# Reshaping a nanobody against tRNA-specific adenosine deaminase

Our target was a bacterial tRNA-specific adenosine deaminase: MPPDDEKFMNEALLEAQKAAQIGEIPIGCVIVKDGEIIGRGHNLRESTNDPTAHAEIVAMREARKKISNWRLEGCEVYITLEPCPMCAAALIMAGVKRIVFGAPNRELGACGTVWDFPNDPGFDNHPLVKSGVLRERCEKILVDFMKSLRQQ

Our starting binder was this nanobody: QVQLVESGGGLVQAGGSLRLSCAASRRAFDDLSMAWFRQAPGKEREFVAKIQAYGGRKTYGDSVKGRFTISRDKGKNTVYLQMDSLKPEDTAVYYCAAGFFILGDWDDDDADYWGQGTQVTVSS

Co-folded model of the target and the binder:
Amino acid sequence: MPPDDEKFMNEALLEAQKAAQIGEIPIGCVIVKDGEIIGRGHNLRESTNDPTAHAEIVAMREARKKISNWRLEGCEVYITLEPCPMCAAALIMAGVKRIVFGAPNRELGACGTVWDFPNDPGFDNHPLVKSGVLRERCEKILVDFMKSLRQQ
Amino acid sequence: QVQLVESGGGLVQAGGSLRLSCAASRRAFDDLSMAWFRQAPGKEREFVAKIQAYGGRKTYGDSVKGRFTISRDKGKNTVYLQMDSLKPEDTAVYYCAAGFFILGDWDDDDADYWGQGTQVTVSS
């Protein structure tokens, strides 16, 4: 297993923790180009009243500003929870090279669990997909968040 | 605190219909899958129906497929269970339940929030 995948998934987990600290569902994302993080994001839907403010979309918005380009060609994306259809399509249409996720999204996973957008012939970009990187930790942060909500 | 309140239970003749409602206390329920479970006297709690948080995919227990329909009104933070062609075997306390969409297939131990239950009695 490449050591850089776990390194960058740990960075995505740090973003997920930031979401948990502000009462958002703890999903985090980092976008990497040439071994460097160029975008970071975590779930902000409630905090910003924006239904599209998923970790991936927030990270993409930061990355595009840093490189002054809406295209993210050559980029690798690390996300703690398998992207939903909105985010999977956004990443594919932006031209990302590789999508790495930790925990499967059993209800809305669009990168192999419920749908498989990266391999769908209707798209002209087919990023490589790697699943299960630090999966147990990615699942645990979500389980712990759920336990904290029961006590509120 | 998330609260779930069921209503609409009662006594009905076999072959009849009821609609159960489950009202949620918070808009944060937009991220929660909603489900119905039931428990008859002396039996284990049984999965009835689930509706996903997004997309609205519906799943049903084998014993109710074709007779029950789950639906959701997000504007009212309410999920419904339309129960048609009721049988005496459907007699049970019906519980509304909710959980995060990523926790996978639910059983009784995996749902994060539970209502108090509403009695449905189907007479022969």
């Amino acid at each position: 297993m490449p050591p850089d995948d776990e390194k960058f998934m740990n960075e995505a987990l740090l973003e997920a923790q930031k979401a948990a600290q502000i009462g958002e569902i703890p999903i985090g994302c980092v976008i990497v180009k040439d071994g460097e993080i160029i975008g970071r994001g975590h779930n902000l839907r409630e905090s910003t009243n924006d239904p599209t403010a998923h970790a991936e979309i927030v990270a993409m918005r930061e990355a595009r500003k840093k490189i002054s380009n809406w295209r993210l060609e050559g980029c690798e994306v690390y996300i703690t929870l398998e992207p939903c259809p909105m985010c999977a399509a956004a990443l594919i249409m932006a031209g990302v090279k590789r999508i790495v996720f930790g925990a499967p999204n059993r209800e809305l996973g669009a990168c192999g669990t419920v749908w498989d957008f990266p391999n769908d012939p209707g798209f002209d970009n087919h990023p490589l997909v790697k699943s299960g990187v630090l999966r147990e930790r990615c699942e645990k942060i979500l389980v712990d968040f759920m336990k904290s909500l029961r006590q509120q | 605190q998330v609260q779930l309140v069921e209503s609409g239970g009662g006594l009905v003749q076999a072959g009849g219909s009821l609609r159960l409602s489950c009202a949620a206390s918070r808009r944060a329920f937009d991220d929660l899958s909603m489900a119905w479970f039931r428990q008859a006297p002396g039996k284990e709690r049984e999965f009835v129906a689930k509706i996903q948080a997004y997309g609205g995919r519906k799943t049903y227990g084998d014993s109710v497929k074709g007779r029950f329909t789950i639906s959701r009104d997000k504007g009212k933070n309410t999920v419904y269970l339309q129960m048609d062609s009721l049988k005496p075997e459907d007699t049970a306390v019906y519980y509304c339940a909710a959980g995060f969409f990523i926790l996978g297939d639910w059983d009784d131990d995996d749902a994060d929030y539970w209502g108090q239950g509403t009695q449905v009695t189907v007479s022969s």

The site combined a hydrophobic patch, including the target's Ile25, Leu81 and helical Leu142, Phe145, Met146 and Leu149, with charged neighbors Arg45, Glu107 and Arg150. The nanobody's CDR3 covered the patch, while CDR1 and CDR2 supplied polar contacts.

Nobody measured binding here; every structure and effect came from prediction. Numbering ran sequentially along each chain, without an antibody scheme. Each mutant was compared with the parent sequence, meaning the best design up to that point.

## Y54K

Following Y54K, the nanobody was predicted to bind more weakly. In CDR2, Tyr54 had hydrogen-bonded to the target's Arg45 and rested against its Leu108. The mutant had no reliable pose, but a positive lysine plausibly made a poor neighbor for that arginine. We kept tyrosine.

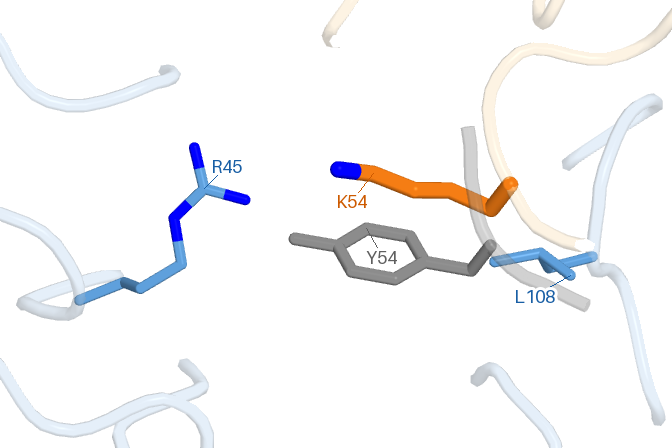
Y54K near the target's Arg45 and Leu108, with the old side chain gray, the new one orange and target residues blue. In every panel, a dashed line is a polar contact in that particular model; the text follows the consensus of the predictions, so the two can differ.

## R57T

So here was the story with R57T: modelled binding was worse. Arg57, also in CDR2, had only grazed the target's Glu107, Val114 and Trp115. Those faint contacts didn't explain why threonine left the pose uncertain. Arginine stayed.

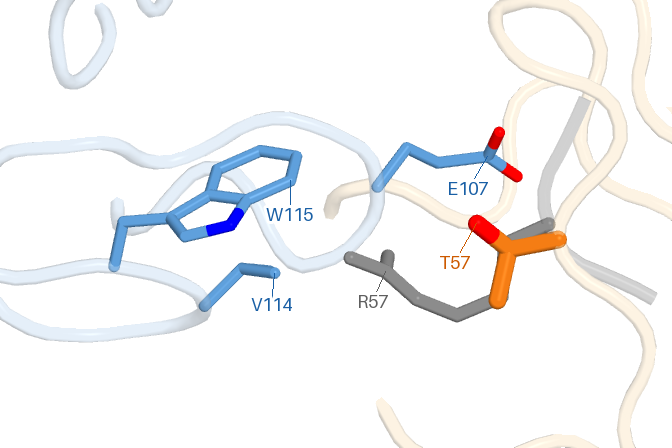
R57T with the target's Glu107, Val114 and Trp115.

## F100M

Taken alone, F100M was expected to bind about as tightly as the parent sequence. In CDR3, Phe100 had packed against the target's Ile25, Phe145, Met146 and Leu149, whereas methionine held only Met146. A flexible hydrophobic chain apparently sufficed, but with nothing gained, we kept phenylalanine.

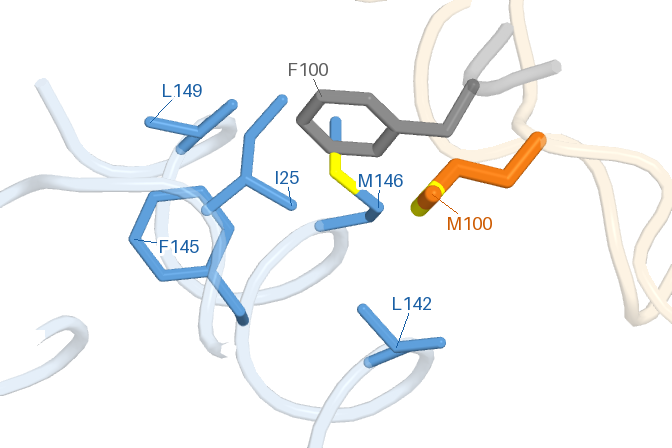
F100M with the target's Ile25, Phe145, Met146 and Leu149.

## S33T, R57N and F100V

Following S33T, R57N and F100V, predicted binding weakened. Ser33 in CDR1 had hydrogen-bonded to the target's Glu107, Arg57 had sat at the edge, and Phe100 had covered the patch. Valine was perhaps too short, but with no trustworthy pose and no swap isolated, we couldn't assign blame. All were discarded.

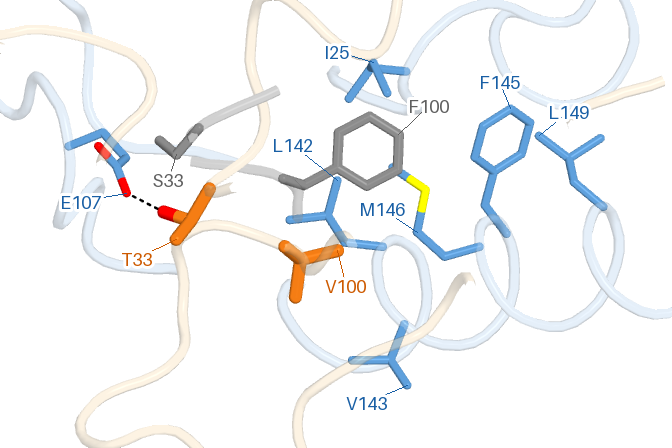
F100V and S33T with the target's Ile25, Glu107, Phe145 and Met146.

## Q52M, I102L, G104R and D110L

The news on Q52M, I102L, G104R and D110L was poorer predicted binding. Gln52 in CDR2 had hydrogen-bonded to the backbone of the target's Glu107, which methionine's side chain couldn't replicate. In CDR3, Ile102 had touched the target's Leu81 and Leu142, Gly104 had brushed its Arg106, and Asp110 had lacked a steady partner. No dependable pose emerged to single out a cause, and we dropped the set.

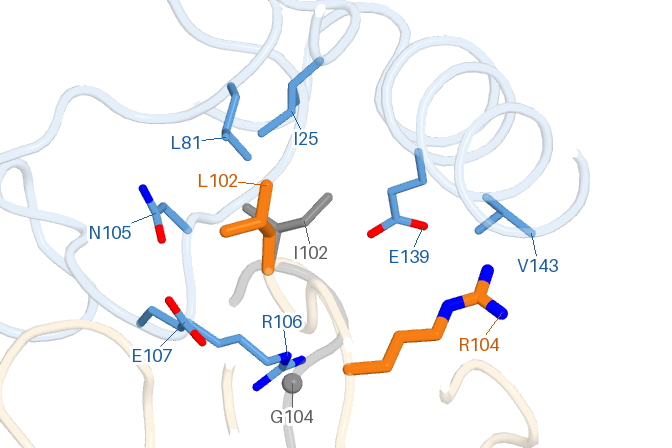
I102L and G104R with the target's Leu81, Arg106 and Glu107.

## I102F

By itself, I102F was predicted to bind more tightly than the parent sequence. Phenylalanine kept isoleucine's contacts with the target's Leu81 and Leu142, and also reached Ile25 and Met146. The broader ring seemed to fill this hydrophobic space more fully. This mutant became the parent sequence.

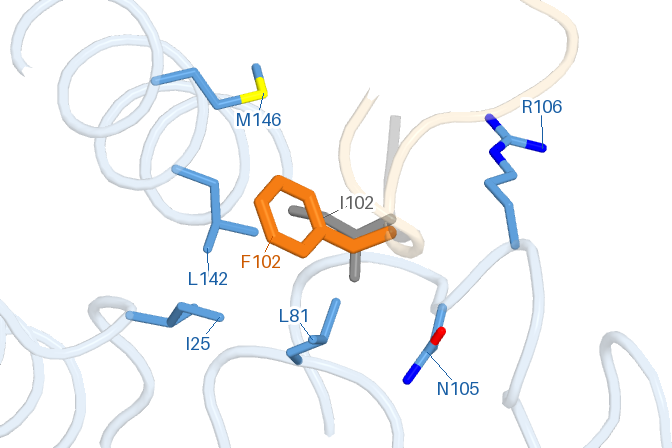
I102F with the target's Ile25, Leu81, Leu142 and Met146.

## A28F

After A28F, the nanobody was predicted to bind far more strongly. Ala28 in CDR1 had made no lasting contact, but phenylalanine settled against the target's Ile25, Phe145 and Leu149. The nanobody's framework Val2 also gained packing and a backbone hydrogen bond with Leu149. Covering more of the patch probably outweighed losses such as the salt bridge from our Asp112 to the target's Arg150. We carried Phe28 forward.

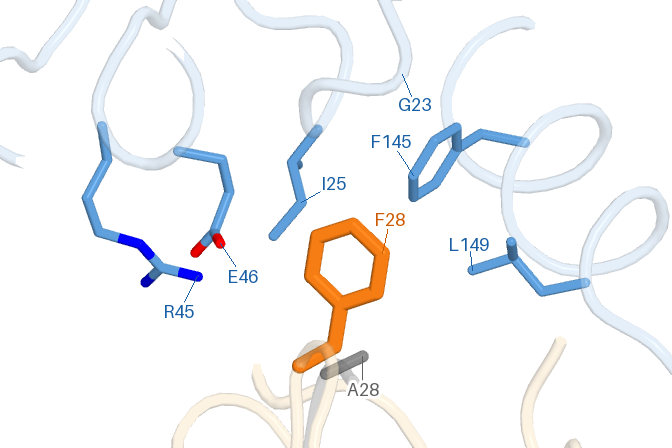
A28F with the target's Ile25, Phe145 and Leu149.

## Y54F, F101G, G104D and Y113F

Here was the result for Y54F, F101G, G104D and Y113F: computed binding was worse. Without their hydroxyls, positions 54 and 113 kept their packing but lost hydrogen bonds to the target's Arg45 and Met146 backbone, respectively. Gly101 gave up phenylalanine's packing on the target's Asn105, Glu107 and Leu108, while Asp104 merely skimmed Arg106. Our Ser33 and Lys50 also released Glu107. The polar losses may have added up, and we left the set behind.

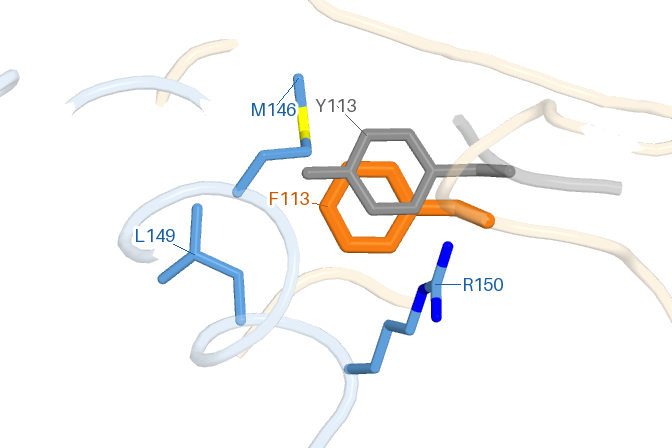
Y113F with the target's Met146, Leu149 and Arg150.

## R27L, D31L and Y54W

Taken together, R27L, D31L and Y54W were expected to bind less tightly than the parent sequence. In CDR1, Leu27 lost arginine's hydrogen bond to the target's Gly23 backbone, and Leu31 lost aspartate's salt bridge to Arg45. Trp54 reached the target's Ile25 and Leu81, but the pose shifted and our Phe28 left Ile25. The new packing apparently didn't compensate, so the parent sequence stood.

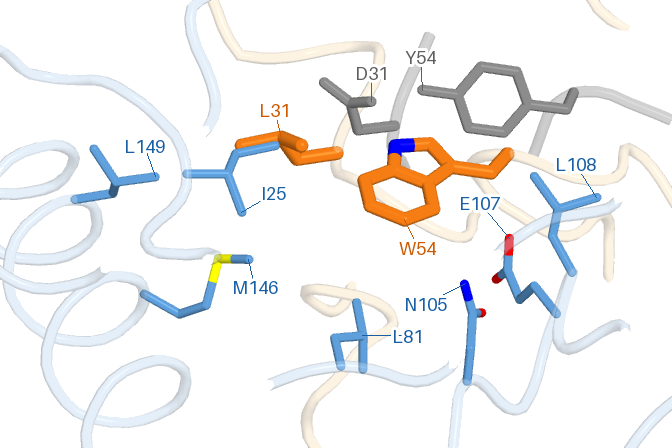
Y54W and D31L with the target's Ile25, Leu81, Leu108 and Met146.

## F100Q

Following F100Q, predicted binding was far weaker. Glutamine touched the target's Met146 but let go of Ile25 and Leu149, and our Val2 and Arg27 lost their holds too. Methionine had also made few contacts here without a penalty, albeit in an earlier background, so the likelier problem was a polar amide in a greasy patch. Phe100 stayed.

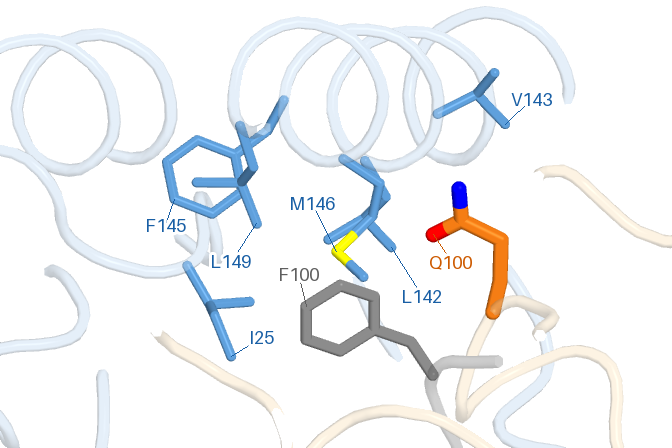
F100Q with the target's Ile25, Met146 and Leu149.

## Q52N, G99M, F101G and D112E

So here was the story with Q52N, G99M, F101G and D112E: modelled binding improved. In CDR3, Met99 added packing on the target's Met146, and the longer Glu112 lay against Met146, Lys147 and Arg150, a suitably positive spot. Asn52 stayed against the target's Glu107, while Gly101 again surrendered its packing. Better coverage of the helix may have helped, though no swap could claim the credit. All were carried forward.

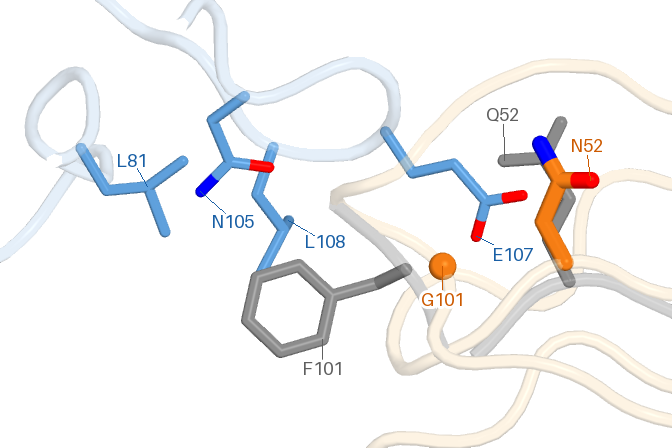
F101G and Q52N with the target's Asn105, Glu107 and Leu108.

## N52R, M99Q, D108E and E112D

As a group, N52R, M99Q, D108E and E112D were predicted to bind far less tightly than the parent sequence. Arg52 and Asp112 formed salt bridges with the target's Glu107 and Arg150, respectively, while our Glu108 remained unengaged. But Gln99 and our Tyr113 came off the target's Met146, and Asp112 no longer packed on Lys147 or Arg150. The salt bridges seemingly couldn't repay the lost packing. We kept none of these swaps.

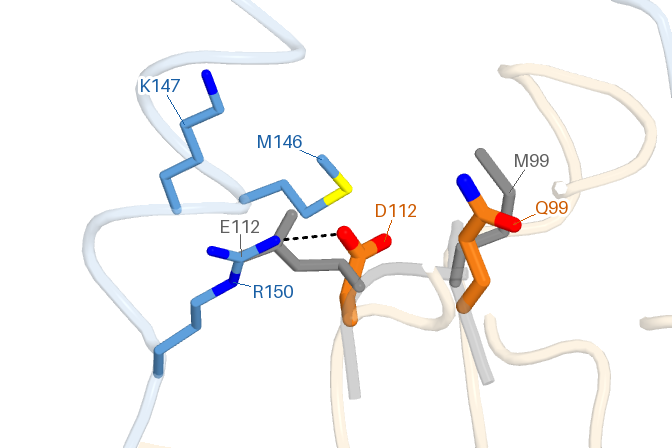
E112D and M99Q with the target's Met146, Lys147 and Arg150.

## Y54S

With Y54S, the nanobody was expected to bind about as strongly as before. Serine gave up the target's Arg45 and Leu108 but hydrogen-bonded to Glu107, as did our Asn52. That looked like an even trade, suggesting the ring was dispensable. Tyr54 remained.

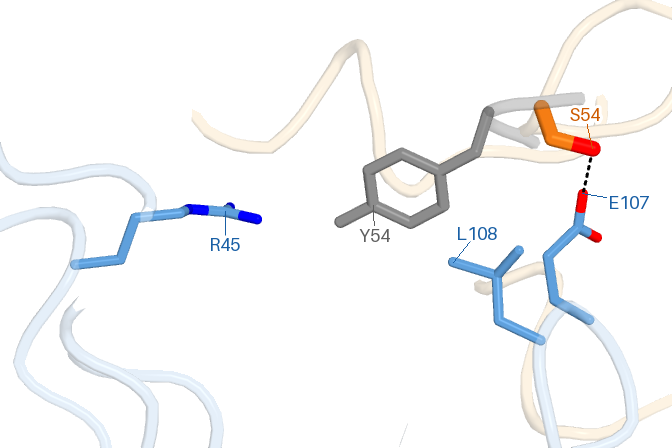
Y54S with the target's Arg45, Glu107 and Leu108.

## Y113F

The news on Y113F was roughly unchanged predicted binding. This CDR3 ring still packed on the target's Met146, Leu149 and Arg150, but lost its hydrogen bond to the Met146 backbone. Our Tyr54 also lost its bond to Arg45. Neither bond seemed essential, and the parent sequence stood.

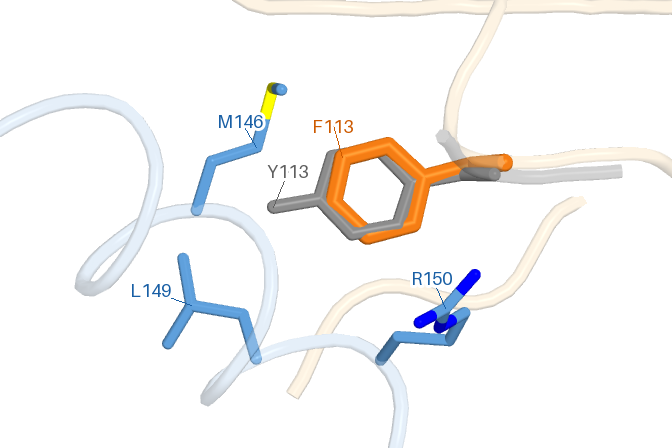
Y113F with the target's Met146, Leu149 and Arg150.

## S33A, W106I and Y113F

Taken together, S33A, W106I and Y113F were predicted to bind more tightly than the parent sequence. Ala33 lost serine's hydrogen bond to the target's Glu107, but our Asn52 and Tyr54 backbone gained bonds to it. Position 106 in CDR3 had no steady contact before or after, and Phe113 kept the ring's packing. Since Y113F alone had changed little, the gain probably involved the other swaps, perhaps by letting CDR2 settle around Glu107. We kept the set.

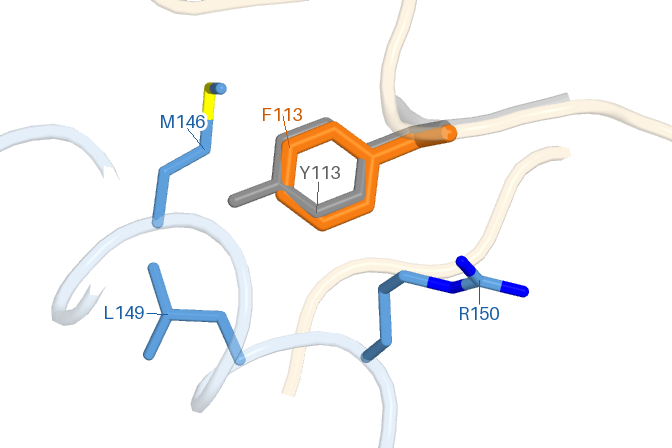
Y113F with the target's Met146, Leu149 and Arg150.

## Where we ended up

That mutant was the best overall, with a confidently modelled interface and far better predicted binding than the start: QVQLVESGGGLVQAGGSLRLSCAASRRFFDDLAMAWFRQAPGKEREFVAKINAYGGRKTYGDSVKGRFTISRDKGKNTVYLQMDSLKPEDTAVYYCAAMFGFLGDIDDDDAEFWGQGTQVTVSS

It carried A28F, S33A, Q52N, G99M, F101G, I102F, W106I, D112E and Y113F.

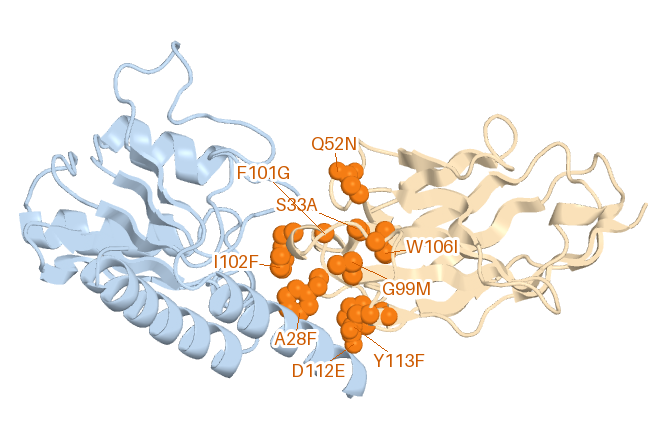
The final complex, with the target pale blue, the binder pale orange and side chains differing from the start as orange spheres.

## What this target wanted

Above all, the predictions favored large hydrophobic side chains over the target's Ile25, Leu81 and Leu142-to-Leu149 helix face. Phenylalanine at nanobody positions 28 and 102 gave the clearest individual gains. Position 100 accepted phenylalanine or methionine, position 113 accepted either phenylalanine or tyrosine, and Leu103 and Val2 extended the coverage.

Around that core, the favored design used matched polar partners: Asp31 for the target's Arg45, Glu112 for its Lys147 and Arg150, Arg27 for its Gly23 backbone, and Asn52 with the neighboring CDR2 backbone for its Glu107. These choices had less direct support, since none was varied alone.

The predictions argued against glutamine at 100, lysine at 54, threonine at 57 and, more tentatively, trading packing on the helix for salt bridges.